# Mutating a minibinder against citrate lyase holo-[acyl-carrier protein] synthase

The target, from *Dethiosulfovibrio*: MGYESMDLILAAREARWNLRKQLSRTYGKPVLSLSMTVPGPDKSAPGIFWALRVISDEVEKTLGYVLSRRSDLDGSDGPSVHWVVDLSGRELKKKALAIEESHGLGRIADLDVLDENGAPLGRSDLGFPPRRCLICDRPAKECSYCRRHGLSELLEAIEGILEKSGWRE

The starting binder: MIIEILEEMIELLLEGKEEEAYEKLREAFEIVFKRNGKPLDDRELRKFYRFFKREFEESGKDEDKLFDLFFEYLDNKGLKVFSDN

Modelled complex:
Amino acid sequence: MGYESMDLILAAREARWNLRKQLSRTYGKPVLSLSMTVPGPDKSAPGIFWALRVISDEVEKTLGYVLSRRSDLDGSDGPSVHWVVDLSGRELKKKALAIEESHGLGRIADLDVLDENGAPLGRSDLGFPPRRCLICDRPAKECSYCRRHGLSELLEAIEGILEKSGWRE
Amino acid sequence: MIIEILEEMIELLLEGKEEEAYEKLREAFEIVFKRNGKPLDDRELRKFYRFFKREFEESGKDEDKLFDLFFEYLDNKGLKVFSDN
Repeated sequence: MGYESMDLILAAREARWNLRKQLSRTYGKPVLSLSMTVPGPDKSAPGIFWALRVISDEVEKTLGYVLSRRSDLDGSDGPSVHWVVDLSGRELKKKALAIEESHGLGRIADLDVLDENGAPLGRSDLGFPPRRCLICDRPAKECSYCRRHGLSELLEAIEGILEKSGWRE
Repeated sequence: MIIEILEEMIELLLEGKEEEAYEKLREAFEIVFKRNGKPLDDRELRKFYRFFKREFEESGKDEDKLFDLFFEYLDNKGLKVFSDN
């Protein structure tokens, strides 16, 4: 059961990586990819789709004109949206990180960038610190390793973030 | 400790020492599988390692993504980790 679920998640994640690579090669321009950080096997809760839409709107407001927009709302690794953008990769990553850091939903969003050469840009490339745990202020990797927070506690924290940002059934 | 093994694996990946990095990942999984009384499947681990490397590359060498993936895999398999206290 767990092996099959993980296989589907990883296959969807690989398809997402391949799609952004295809967009990068087709346009020769940076690609911004939004996906949602959701623990556990269920990546498709209605609040997650709502959060994706809210963050997508913020991204598009920040970017203005985009060369291409592709969404995948049916993937086993959760919903995603890709934008091809006529900015430098570093400028695009700075904007992506600003949304992750300042937006109320940013803590459950992954905004990943391929630069103009198709090379991925990470937080460390721009001097940003590692991520912090959703529930406490410890480094995320330390909380995960020590299993300080179970899955239900993490999902409750995500639900709290959604509600604080305006999510209602 | 498993966190130290994974940190060593990441340093090996940064140095391009992919087979040595695999052995470190295998070492971490072996500890977890043994603690849970379950057999380690090397073929499945090799498949997972390819995703592991790709996650590192695709994230721009973000080690937090690798730790997330490692523990997500354990969670999906129902495996528990113990720290060295």

Every structure and every effect on binding described here is computed, not measured.

## Glu58 to His, Asp64 to Glu

What do these binder mutations do to target engagement? They are predicted to weaken it greatly, so the starting design remains our reference.

On helix 3, His58 still meets target Trp17 but loses glutamate's salt bridge and backbone hydrogen bond with target Arg20. On helix 4, Glu64 gains a salt bridge to target Arg131, leaving position 58 the likelier culprit.

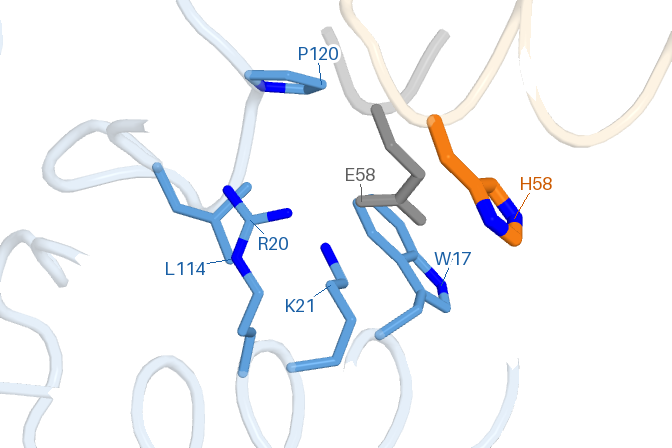
Glu58 (gray) to His (orange), with target residues including Trp17 and Arg20 in blue. In every panel, a dashed line is a polar contact in that particular model; the text counts only contacts that most of the models share.

## Glu57 to Asn, Glu72 to Met

Does this pair raise, lower or preserve binding? It preserves predicted binding, and the reference stays.

Either residue at 57 only grazes target Pro120. On helix 4, Met72 keeps target Met6 but gives up salt bridges to target Arg13 and Lys43. Escaping repulsion from target Asp77 may compensate.

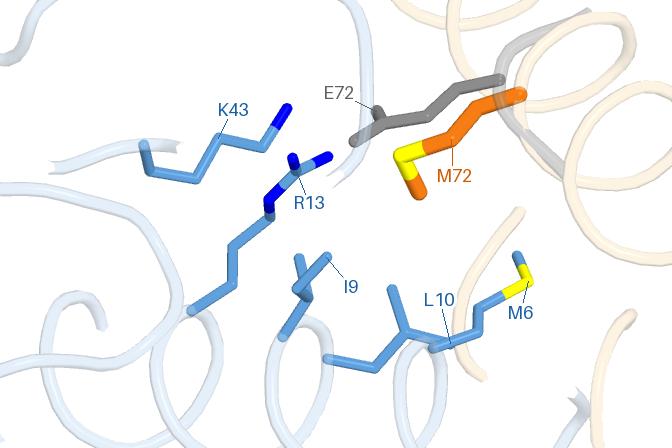
Glu72 to Met, with target Met6, Arg13 and Lys43.

## Arg54 to His, Asp64 to Trp

Can this mutant out-bind the reference? No, it is predicted to fall far short.

His54, on helix 3, keeps target Trp17 but loses target Glu14 and Asn18. Trp64 trades a hydrogen bond to the target's Arg131 backbone for bulky contact around it. The binder shifts, and its N-terminus leaves target Tyr145. Either mutation could be responsible.

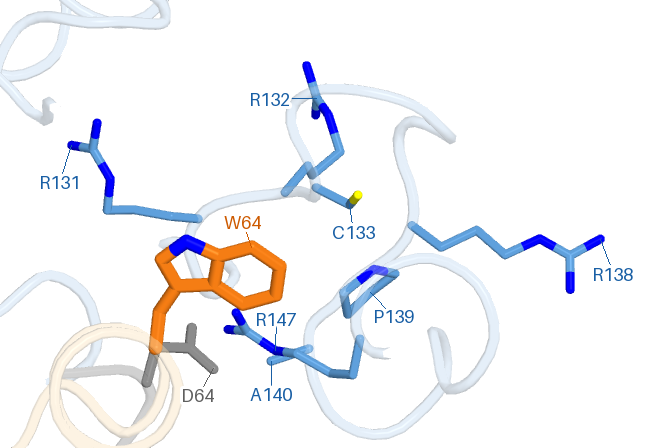
Asp64 to Trp, with target Arg131, Cys133 and Arg147.

## Leu12 to Phe, Phe52 to Leu, Asn76 to Ala

How should engagement respond here? It is predicted to strengthen, and this mutant becomes the reference.

Positions 12 and 52 have no lasting target contact. On helix 4, Ala76 keeps target Met6 and adds target Tyr3. A nonpolar side chain may suit these neighbours, though its contribution is not isolated.

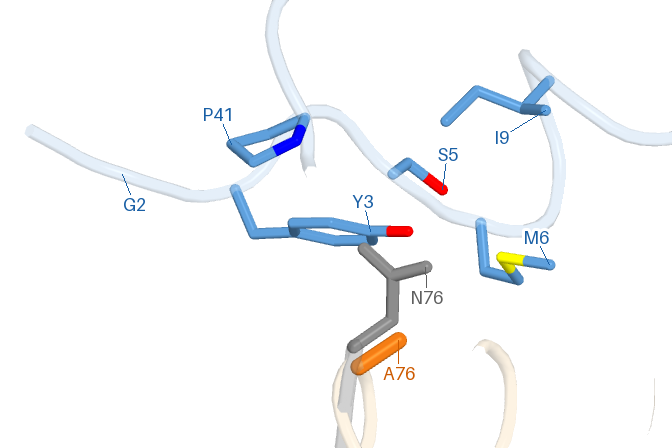
Asn76 to Ala, with target Tyr3 and Met6.

## Met1 to Trp, Phe51 to Ala, Gly60 to Thr

Does binding rise, fall or hold with this trio? In the prediction, it falls steeply.

Position 1 has little contact to lose. On helix 3, Ala51 retains target Leu10 but not target Glu14 or Trp17. In the following loop, Thr60 presses against target Pro120 to Gly122, which glycine only brushed. Lost hydrophobic bulk or a crowded loop could explain the drop.

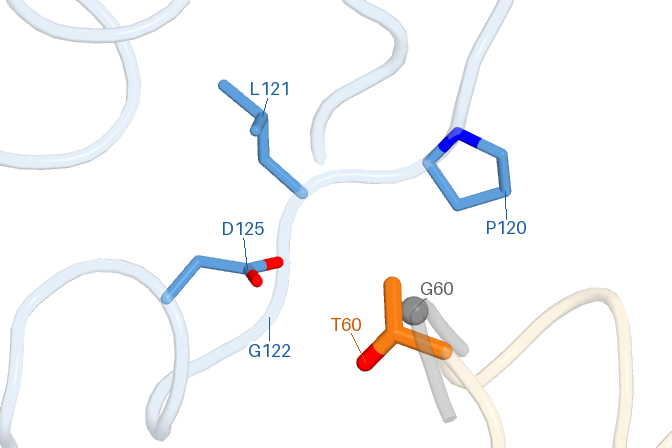
Gly60 to Thr, with target Pro120, Leu121 and Gly122.

## Ile3 to Asp, Glu58 to Ile

Can this pair beat the reference? No, its computed binding is far weaker.

In the reference, Ile3 on helix 1 rests against target Tyr145, while Glu58 pairs with target Arg20 and Lys21. Isoleucine cannot form those salt bridges, but the mutant cannot be placed reliably, so the cause is uncertain.

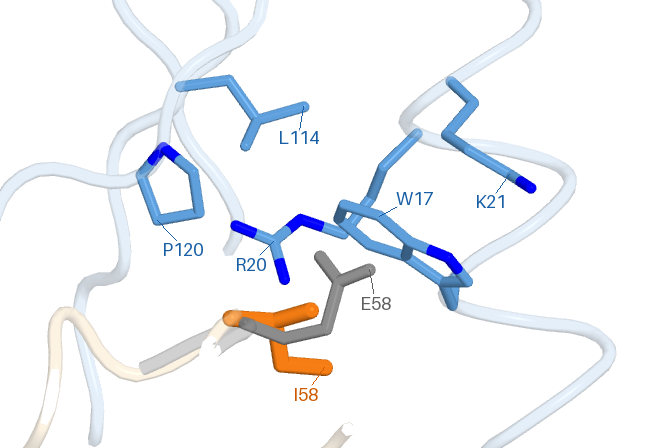
Glu58 to Ile, with target Trp17, Arg20 and Lys21.

## Glu55 to Met, Glu63 to Pro

What follows for engagement? It is probably much weaker.

The mutations remove the acids that pair with target Arg13 and Lys141, respectively, and proline might also disturb helix 4. These are inferences from the reference, since the mutant's position on the target is unresolved.

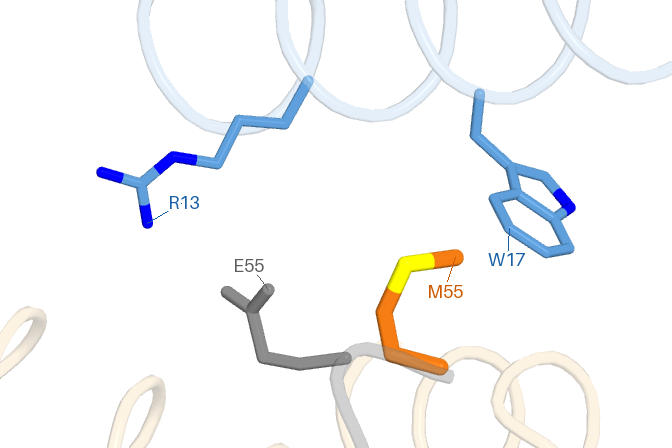
Glu55 to Met, with target Arg13 and Trp17.

## Ile3 to Lys, Leu14 to Ala, Ala76 to Phe

Do these mutations raise, lower or preserve binding? They are expected to preserve it, and none is kept.

Lys3 stays against target Tyr145 and adds a salt bridge to target Glu142. Phe76 keeps target Met6 and exchanges target Tyr3 for Ile9 and Pro41. Position 14 has no steady partner. The new contacts bring no clear net benefit.

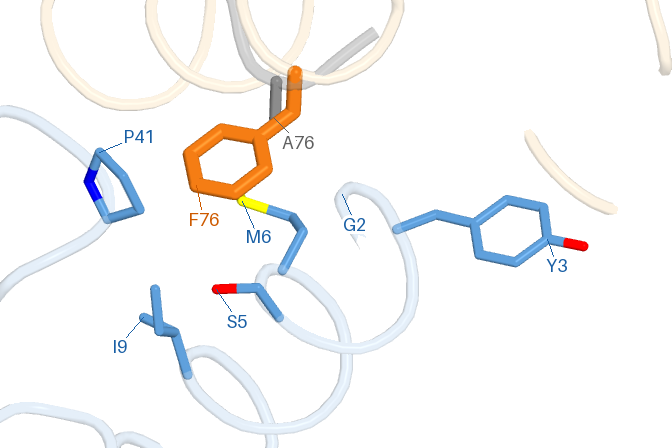
Ala76 to Phe, with target Met6, Ile9 and Pro41.

## Met1 to Arg, Asp64 to Glu, Asp68 to Ala

Can this mutant out-bind the reference? No, the prediction is a tie, and it is set aside.

Positions 1 and 68 have marginal contact at most. Glu64 moves its hydrogen bonding from the backbone of target Arg131 to that of Ala140 and Lys141. Its tolerance here supports blaming His58 in the first mutant.

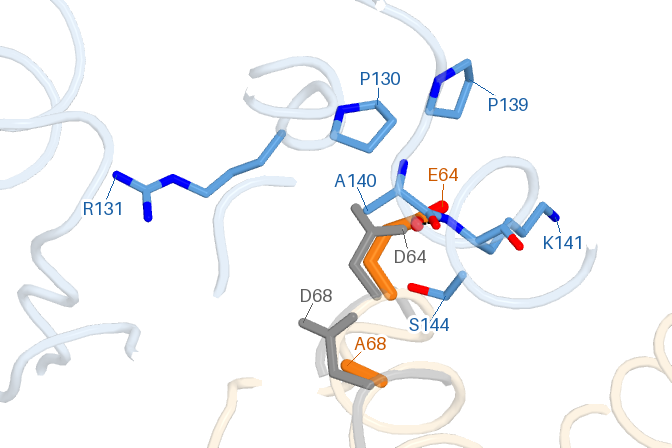
Asp64 to Glu and Asp68 to Ala, with target Arg131, Lys141 and Ser144.

## Phe51 to Ile, Phe71 to Tyr

What does this pair do to engagement? It is predicted to strengthen it, and both mutations join the reference.

On helix 4, Tyr71 keeps target Ser144 and Tyr145 and also reaches target Arg147, a polar setting that may suit its hydroxyl. Ile51 retains only target Leu10, as alanine did, but with more hydrophobic bulk. Either could supply the gain, which comes although binder Arg54 loses its salt bridge to target Glu14.

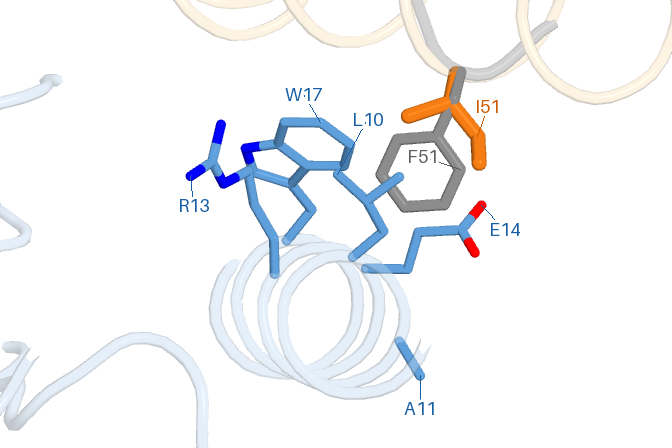
Phe51 to Ile, with target Leu10, Glu14 and Trp17.

## Ile3 to Ser, Asp68 to Asn

Does binding rise, fall or hold? Modelled binding holds, and the reference is unchanged.

Ser3 still touches target Tyr145. Asn68 loses the hydrogen bond to target Ser144 that aspartate makes in this reference, suggesting that the bond is dispensable.

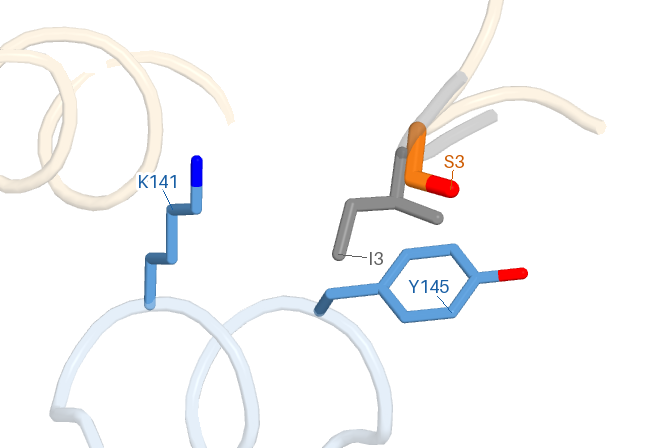
Ile3 to Ser, with target Lys141 and Tyr145.

## Ile3 to Ser, Glu4 to Lys

Can these helix 1 mutations beat the reference? No, they tie in predicted binding and are dropped.

This time Ser3 loses steady contact with target Tyr145, apparently at little cost. Position 4 has no regular partner with either charge.

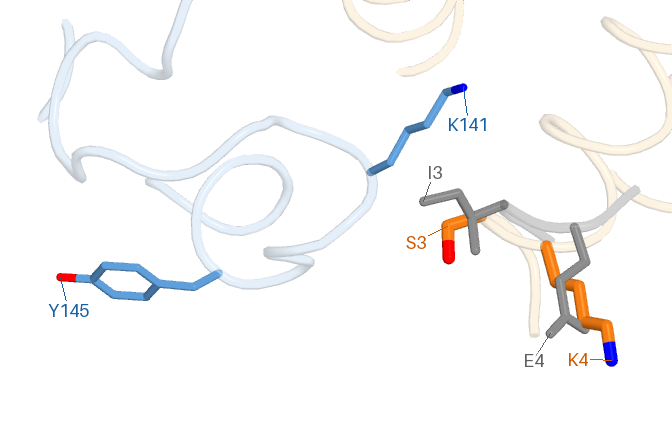
Ile3 to Ser and Glu4 to Lys, with target Lys141 and Tyr145.

## Glu4 to Lys, Asp68 to Asn

What happens to engagement when these are combined? Probably no change, so the reference stands.

Lys4 remains off the interface. Asn68 again gives up the bond to target Ser144, and binder Asp64 loses its bond to the target's Arg131 backbone. Neither link seems essential.

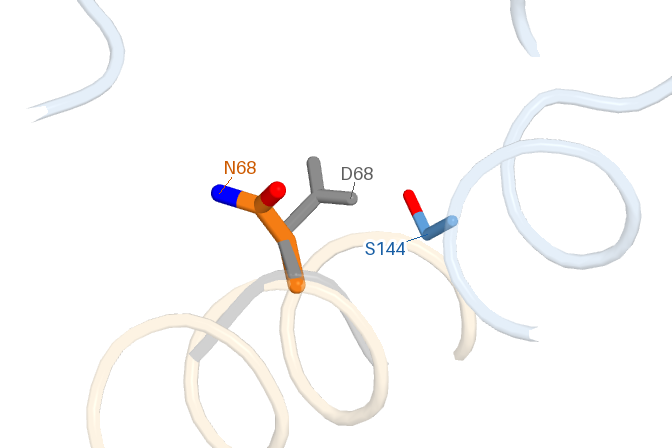
Asp68 to Asn, with target Ser144.

## Ile3 to Tyr, Lys65 to Tyr, Lys77 to Trp

Do these aromatics raise, lower or preserve binding? They sharply lower predicted binding.

In the reference, Ile3 meets target Tyr145, while on helix 4 Lys65 pairs with target Asp110 and Lys77 lies against target Tyr3. Losing that salt bridge or adding bulk may hurt, but there is no dependable model of the mutant complex to tell which.

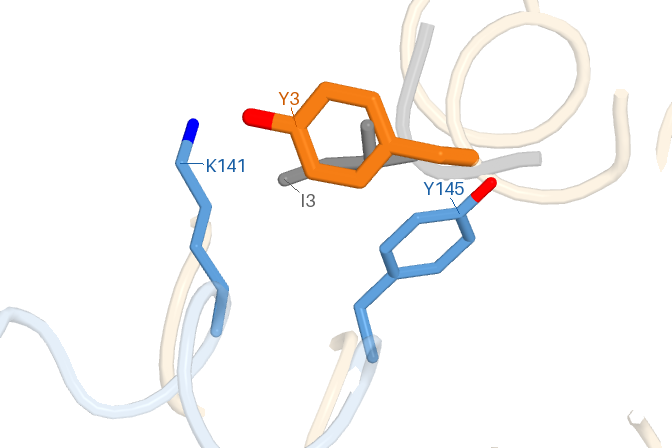
Ile3 to Tyr, with target Lys141 and Tyr145.

## Ile2 to Val, Phe82 to Lys

Can this mutant out-bind the reference? No, it is predicted to draw level and is not adopted.

The shorter Val2 lets go of target Tyr145. In the binder's tail, Phe82 lies against target Tyr145 and Cys146, whereas lysine only skims the latter. These contacts appear peripheral.

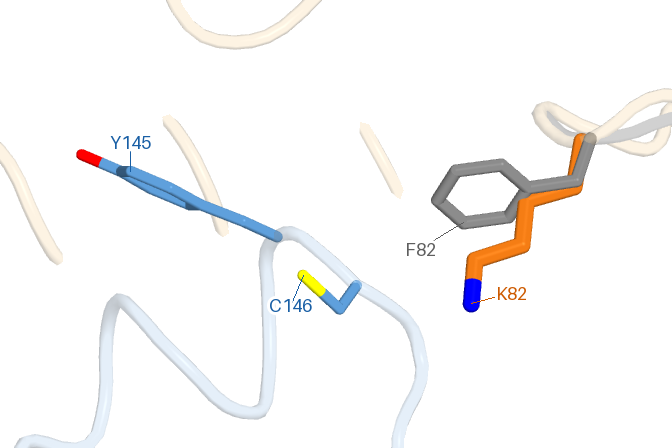
Phe82 to Lys, with target Tyr145 and Cys146.

## Arg54 to Lys, Tyr71 to Phe, Tyr73 to Trp

How should engagement respond to these swaps? It probably weakens, so the reference stays.

Lys54 keeps target Trp17 and touches target Glu14, but loses the hydrogen bond to target Asn18. Phe71 no longer reaches target Arg147, while nearby Trp73 settles against target Tyr3. The result fits a preference for Arg54 and Tyr71 without isolating either.

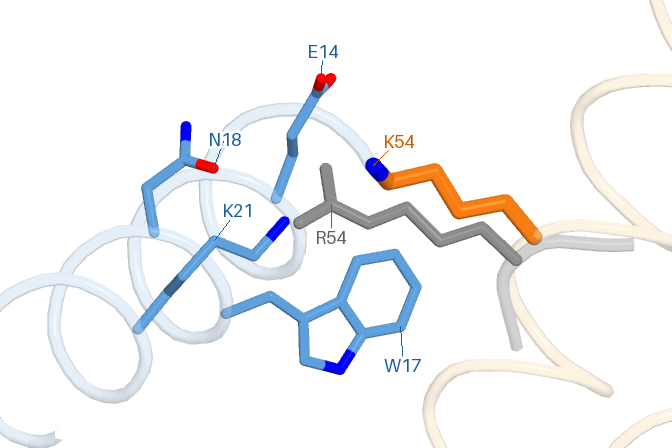
Arg54 to Lys, with target Glu14, Trp17 and Asn18.

## What this target wants from a binder

The design with the best predicted binding carries Leu12 to Phe, Phe51 to Ile, Phe52 to Leu, Phe71 to Tyr and Asn76 to Ala.

Its sequence: MIIEILEEMIEFLLEGKEEEAYEKLREAFEIVFKRNGKPLDDRELRKFYRILKREFEESGKDEDKLFDLFYEYLDAKGLKVFSDN

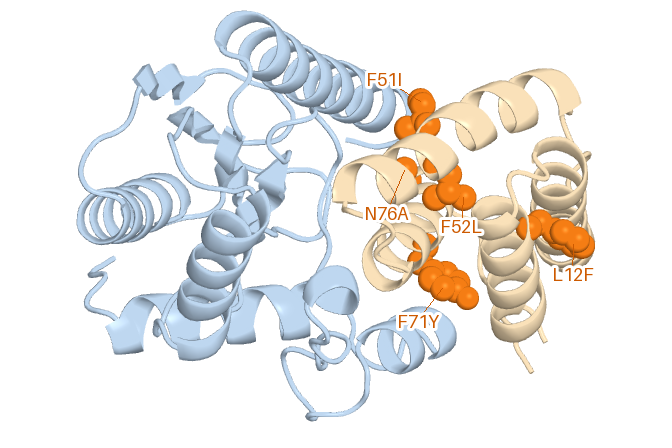
The final complex, with the target pale blue, the binder pale orange and the mutated side chains as orange spheres.

Binder helices 3 and 4 carry most of the interface. Since the mutations come in groups, preferences at single positions are inferences.

On helix 3, the predictions favor long, charged side chains that lie against target Trp17 and reach polar partners: Arg54 for target Asn18, Glu55 for target Arg13 and Glu58 for target Arg20. A mid-sized hydrophobic residue, Ile51, suits target Leu10.

On helix 4, they favor complementary charges, with Glu63 facing target Lys141 and Lys65 facing target Asp110. They also favor a polar aromatic, Tyr71, beside target Tyr145 and Arg147, and a nonpolar residue at 76 against target Met6, where alanine is enough.

The predictions tolerate the changes tried at binder positions 2, 4, 68, 72 and 82. They disfavor mutants that strip the charges at 55, 58, 63 or 65, replace Arg54, shrink position 51 to alanine, enlarge Gly60, or put tryptophan at 64 or 77.